Designing a minibinder for a Methanocella PspA-associated domain

The target is the PspA-associated domain-containing protein from Methanocella, possibly just one domain of it.

Target sequence: MIIRIMNENQYIVPSLYYDDINRLDNEIVKLIAKGDREGFKEKYGELIALVRKNGVPMDVKTLKESDLIIPPADLTFEEAQKIFTGEGLIPG

Starting minibinder: MSLEERFEKVAKKAFKALDKGDKKEIKKLFKQEKEIADELKKQLSESDKLNLKATEFEAEANLTDPRVQKAYILHVLKLFKKQQ

Predicted complex (target, then binder):
Amino acid sequence: MIIRIMNENQYIVPSLYYDDINRLDNEIVKLIAKGDREGFKEKYGELIALVRKNGVPMDVKTLKESDLIIPPADLTFEEAQKIFTGEGLIPG
Amino acid sequence: MSLEERFEKVAKKAFKALDKGDKKEIKKLFKQEKEIADELKKQLSESDKLNLKATEFEAEANLTDPRVQKAYILHVLKLFKKQQ
């Protein structure tokens, strides 16, 4: 399966990691909802590391749609809250 | 109104449309986002332009995915702040 880490690369990752990735994603969503900054940092780092370690990077000149799209590896907790909490992007 | 202010207004509406799942409005607002982002690309380094194009490609292919759409919007906003 093709996984993009935004602002980094696309990776070809063996499909056997799909359930692990989905489990990590669900945990990350829960940690964000709880306001657990340290837990988020740990679990998001685990997700990124899993893709980098087990994926083969694709040629950056290739335009292919990804099967999964992960926000940037340097995503801050505050940015993650905006993506996953529905909080307004521009304070009013 | 500045290009950044125009994008911020569109982004606010886009977050609302994404939260509601309003597919017609999401598609309409994405066109406006892309028009503004195309103008921004004229000011970017080649590296920043390539990275934004890749994110925009994924956003265009995934119009109904709120995470991808919100990440695209945040990417553009970050680039506007970088230009200051």

All structures and binding effects here are computed, and none has been measured.

Q: What does D19N+N51L+E58Q+A71Y do to the starting binder?

A: Predicted affinity decreases. In binder helix 3, Q58 lacks the charge for E58's salt bridge to target R4, and L51 cannot keep N51's hydrogen bond to target N7. Y71 reaches more target surface, while position 19 stays off the interface. The lost polar bonds are plausible causes, and the starting design remains the current lead.

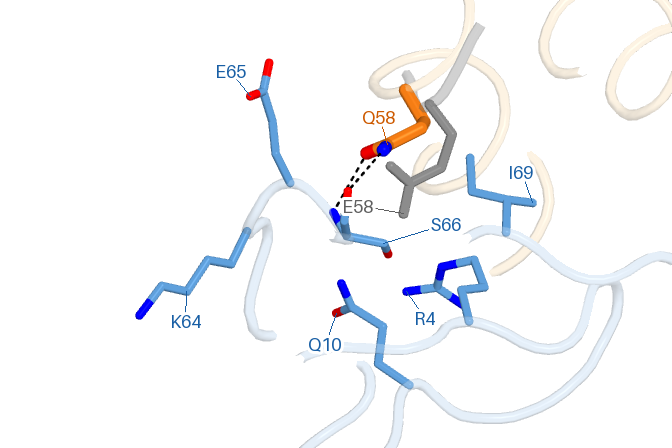
E58Q near target R4, S66 and I69, with the old side chain gray, the new one orange and target residues blue. Dashes in these pictures mark polar contacts in a single prediction; the text goes by what most predictions agree on, which may be fewer bonds.

Q: How does A71I fare alone?

A: It ranks about the same and is not kept. On binder helix 4, alanine meets only target M6, whereas isoleucine also reaches I69, P71 and I83. That greasy patch should suit it, but binder R67 loses contact with I83, possibly offsetting any gain.

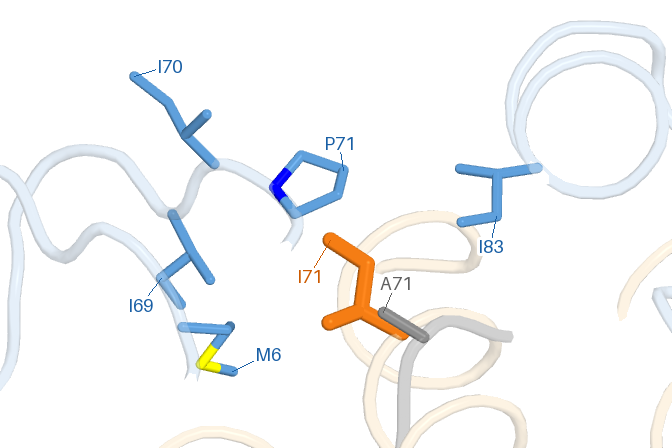
A71I with target M6, I69, P71 and I83.

Q: What about F57M+E58Q?

A: This candidate ranks far lower, and its bound position cannot be modelled reliably. Binder F57 normally rests against target L63, K64 and E65, while E58 bonds to R4 and S66. Giving up the ring and the charge together may loosen helix 3.

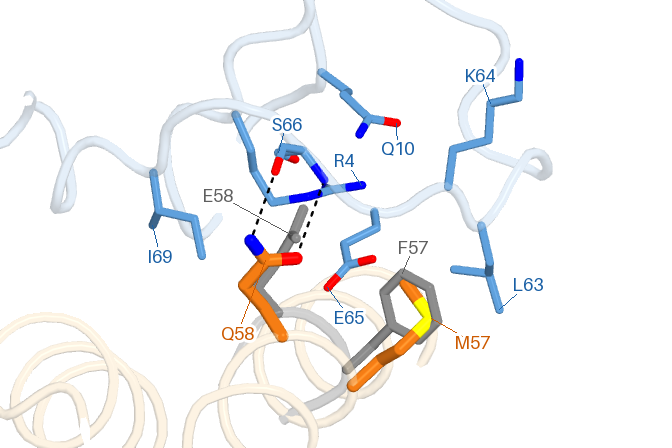
F57M and E58Q near target R4, L63, K64, E65 and S66.

Q: How does F15M+N62V+A71E+L74K compare?

A: It underperforms badly in silico, with no trustworthy bound arrangement. Binder A71 and L74 face target M6 and I83, so charges there probably land on hydrophobic surface. The changes at F15, beside target K82, and loop residue N62 could also contribute.

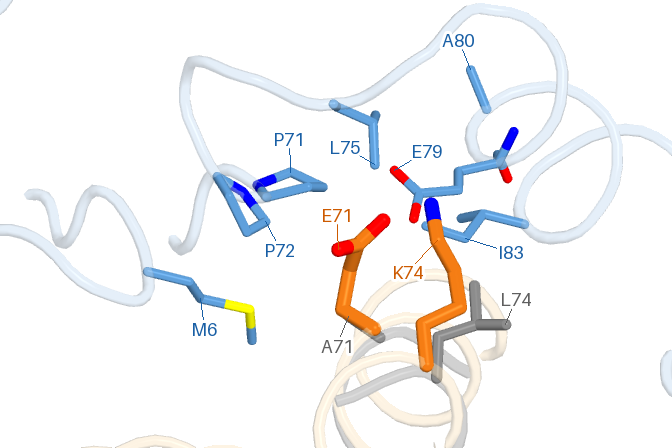
A71E and L74K, overlaid on the earlier design's pose, near target M6, P71 and I83.

Q: What happens with N51H+K78R?

A: The candidate is predicted to bind more tightly and becomes the current lead. Binder H51 trades a hydrogen bond with target N7 for one to the backbone of target E8. R78 keeps lysine's salt bridge to target E79, lies against P72, and engages both the side chain and backbone of D74. Arginine's broad, charged tip suits this acidic spot, though the two mutations' contributions cannot be separated.

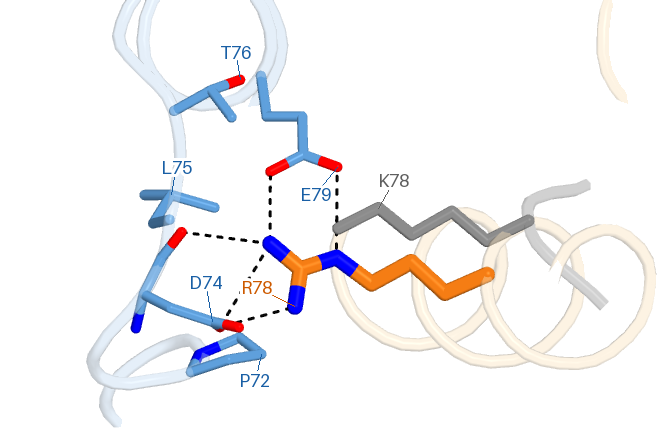
K78R with target P72, D74 and E79.

Q: What does F57H+E58L+K70R+Y72M do?

A: Predicted affinity decreases sharply. Binder H57 only grazes target L63, and L58 stays near R4 and S66 but cannot bond to them. R70 loses lysine's hydrogen bond to the target K82 backbone, and position 72 slips from a marginal contact with M6. The weakened grip of helix 3 is a likely contributor.

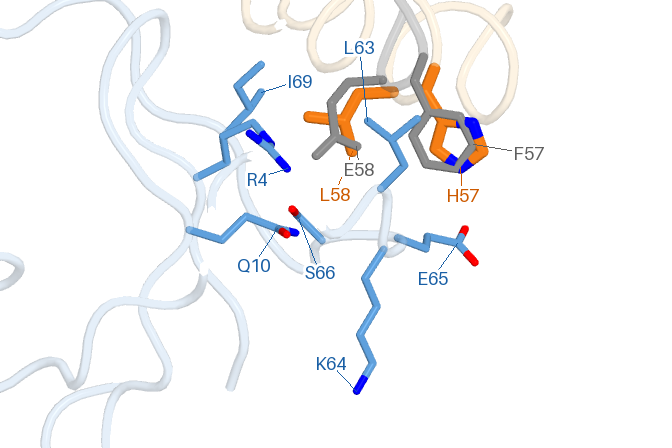
F57H and E58L near target R4, L63, E65 and S66.

Q: And E58P+K70R?

A: This pair ranks much lower. Binder P58 loses the bonds to target R4 and S66, and proline may also distort the helix. R70 again lacks the backbone bond to target K82. Contacts shift elsewhere, including new ones with target G88 and I90, but evidently do not compensate.

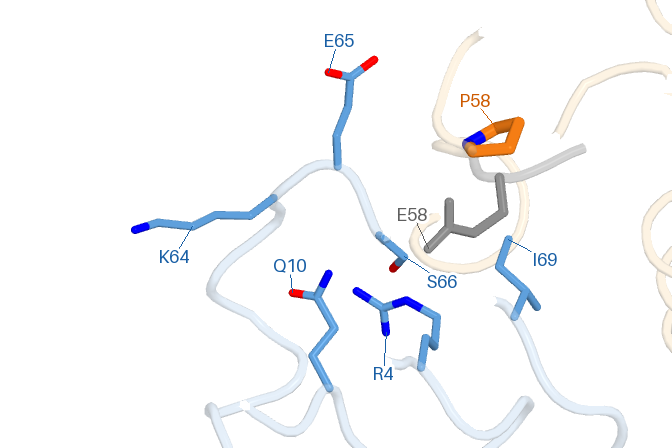
E58P near target R4, E65, S66 and I69.

Q: Where does L50F+E58L+R67H+R78Q land?

A: It ranks far below the current lead, and the model cannot place it with confidence. Binder L50 is peripheral, but the other mutations remove charges that pair with the target: E58 with R4, R67 with D25, and R78 with D74 and E79. Their combined loss probably matters most.

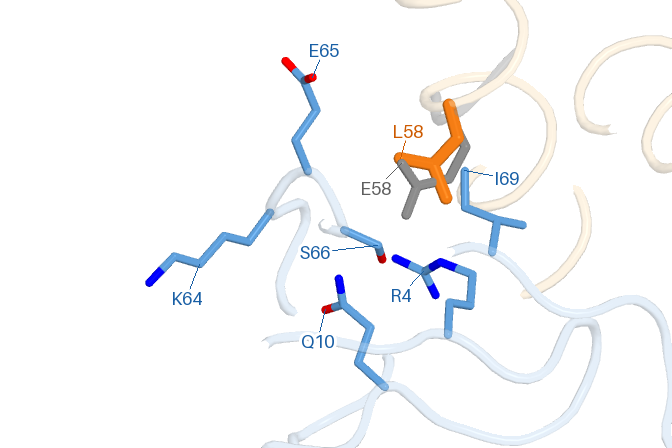
E58L, overlaid on the earlier design's pose, near target R4, S66 and I69.

Q: What is the effect of T55A?

A: Predicted affinity increases, and T55A joins the current lead. Threonine in binder helix 3 sits against target M6, whereas alanine hardly reaches it, so added contact is not the explanation. The smaller residue may relieve crowding, and alanine also favors helices more than threonine does.

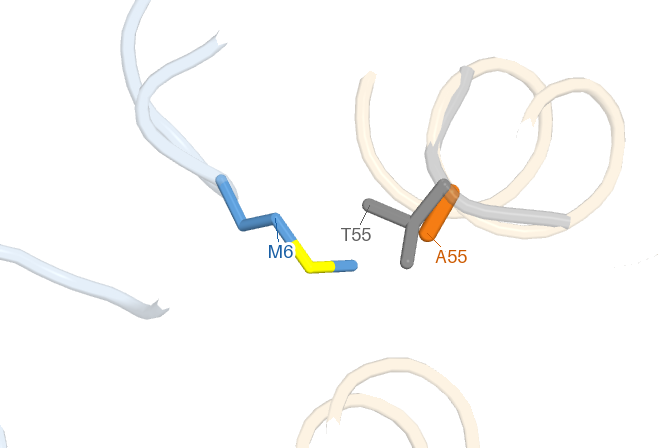
T55A beside target M6.

Q: How about A55V?

A: Valine is predicted to bind more weakly, so alanine stays. Contact with target M6 returns, and binder H75 now meets M6 too. Like threonine, valine branches close to the backbone, suggesting that this shape is less welcome here whether polar or hydrophobic.

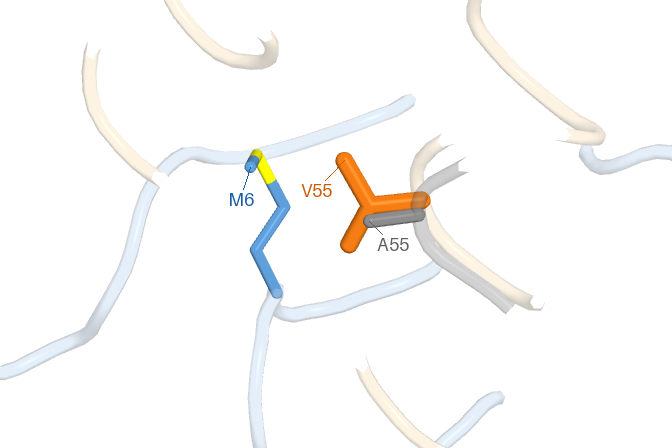
A55V beside target M6.

Q: What comes of H51R+E58D+A61K+V68I?

A: The candidate underperforms in silico. Binder D58 keeps the salt bridge to target R4 but loses the hydrogen bonds to S66, perhaps because aspartate is shorter. R51 bonds to the target N7 backbone while leaving E8. K61 and I68 keep the same target partners, E65 and I69. Charge alone may not be enough at position 58.

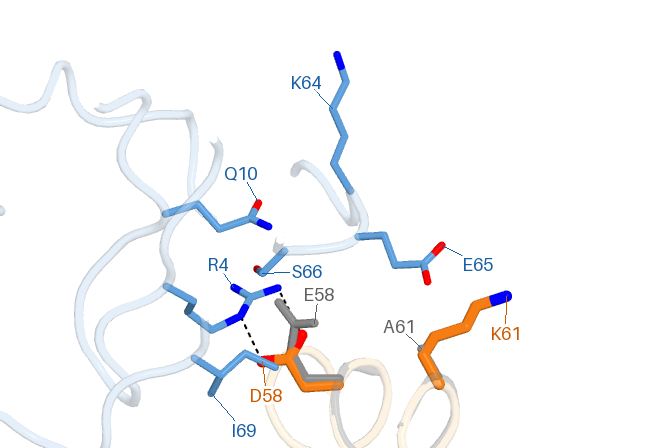
E58D and A61K near target R4, E65, S66 and I69.

Q: How does A55Q+N62D+I73Y+L74E perform?

A: It ranks far lower, with no dependable model of the complex. Binder L74 lies against target I83 and E79, so glutamate would bring a negative charge up to a hydrophobic residue and another acid. Q55 may crowd target M6. Positions 62 and 73 have little or no contact beforehand, though their mutations cannot be cleared.

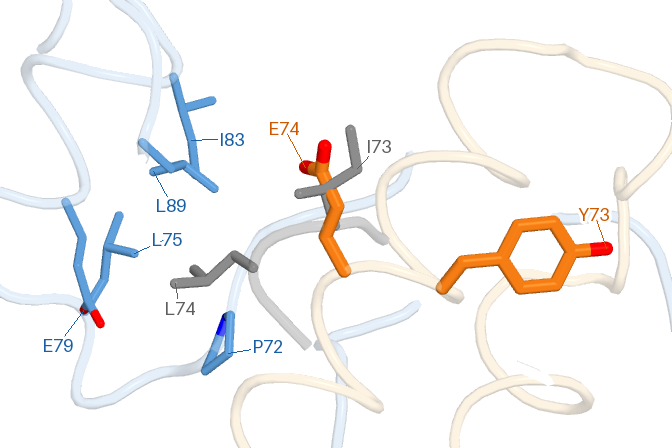
I73Y and L74E, overlaid on the earlier design's pose, near target E79, I83 and L89.

Q: Does E56I change anything?

A: Predicted affinity is essentially unchanged, and the mutation is dropped. Neither residue at this helix 3 position engages the target consistently. Binder K53 and H75 pick up contacts with target L63 and M6, respectively, without evident benefit.

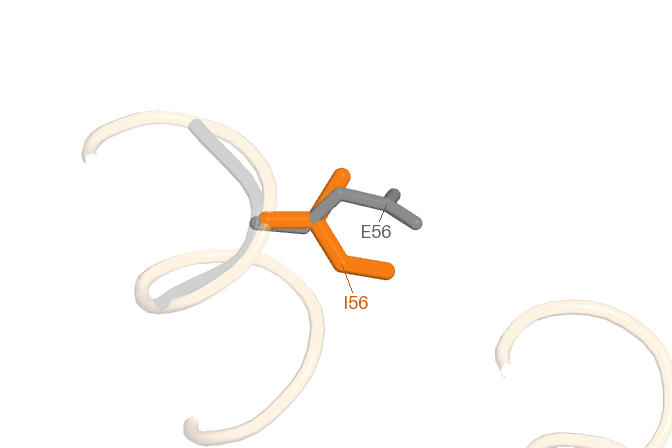
E56I, with no target residue near enough to draw.

Q: What does E58F do?

A: It is predicted to bind much more weakly. The ring lies along target R4, K64, E65, S66 and I69 but forms none of glutamate's polar bonds, and binder F57 and A61 lose contact with E65. As a lone mutation, it suggests that hydrophobic bulk cannot replace the acid here.

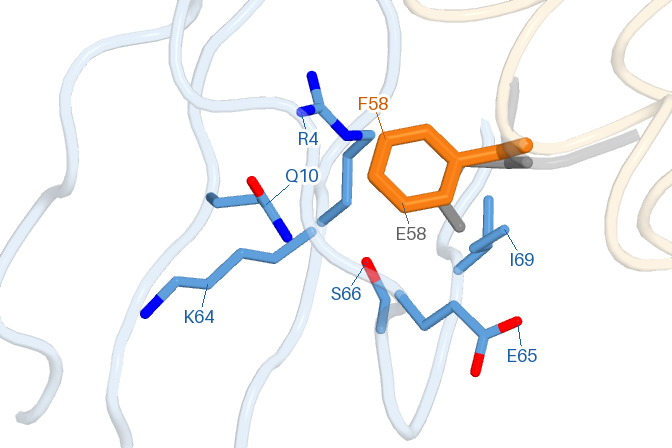
E58F among target R4, K64, E65, S66 and I69.

Q: What is the result of E4Q+F15W+D19N+A71I?

A: This candidate outperforms the current lead in silico and replaces it. On binder helix 1, W15 lies along target E87 and G88, where F15 met K82, G88 and L89. I71 extends from target M6 to I69, P71 and I83, while Q4 and N19 make no lasting contact. Binder K70 also gains hydrogen bonds to the backbone of target T85 and E87. A71I alone was neutral in the starting design, so the gain may come from better seating of this target loop or from the combination.

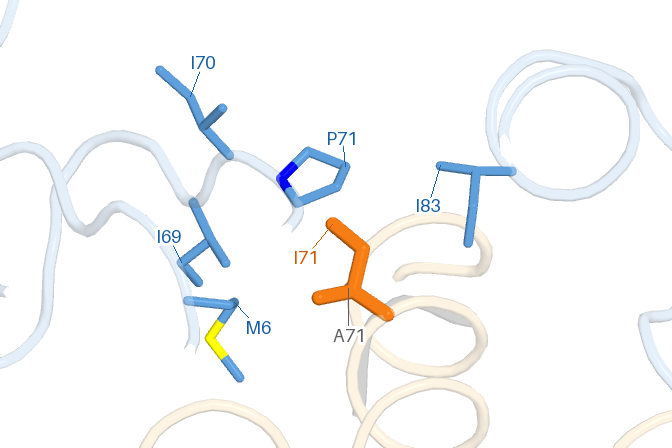
A71I with target M6, I69, P71 and I83.

Q: How does S47E+E56I compare?

A: Its rank holds roughly steady, so neither mutation is carried forward. Both binder positions are in helix 3 and make no regular target contact. Binder W15 gains target K82 while K70 loses its hydrogen bonds to the target backbone, so those bonds may not be decisive.

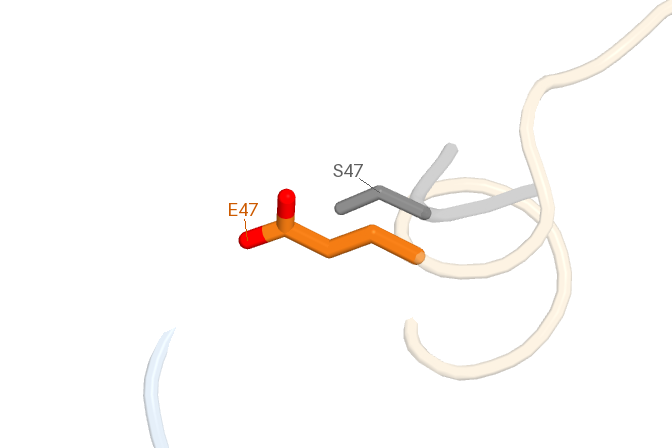
S47E, with no target residue near enough to draw.

The best design overall carries E4Q+F15W+D19N+N51H+T55A+A71I+K78R. It ranks far higher than the starting binder, and its interface is predicted with confidence.

Final sequence: MSLQERFEKVAKKAWKALNKGDKKEIKKLFKQEKEIADELKKQLSESDKLHLKAAEFEAEANLTDPRVQKIYILHVLRLFKKQQ

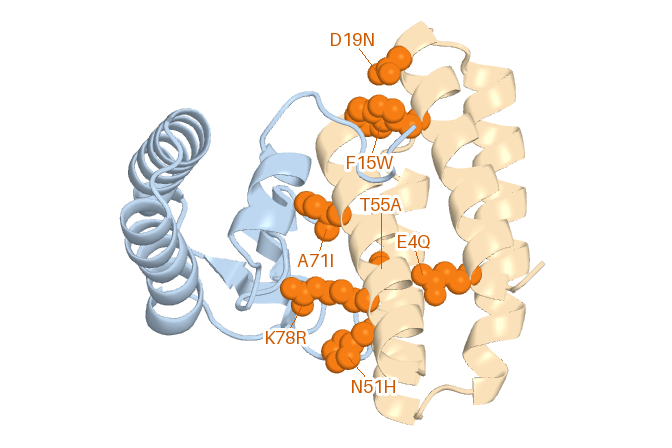
The final complex, with the target pale blue, the binder pale orange and side chains that differ from the start as orange spheres.

The predictions favor a binder that grips this target mainly through helices 3 and 4. The clearest preference is glutamate at binder position 58, pairing with target R4 and hydrogen bonding to S66. Every candidate that replaces it ranks lower, although only phenylalanine is tried alone. Beside it, the favored design keeps F57 against target L63 to E65, a small alanine at 55 facing target M6, and histidine at 51 by target N7 and E8.

On helix 4, the predictions favor hydrophobic residues at 68, 71 and 74 over the target patch of M6, I69, P71 and I83. Positive charges border them: binder R67 for target D25, R78 for target D74 and E79, and K70 toward the backbone from target K82 to E87. Helix 1 adds W15 along the target's C-terminal loop. Most of these preferences rest on combined mutations, so they are less certain individually.

The modelled results argue against removing the salt bridges, placing charges at binder 71 or 74, or using threonine or valine at 55. The changes tried at 47 and 56 make little predicted difference, and extra contact alone does not reliably raise predicted affinity.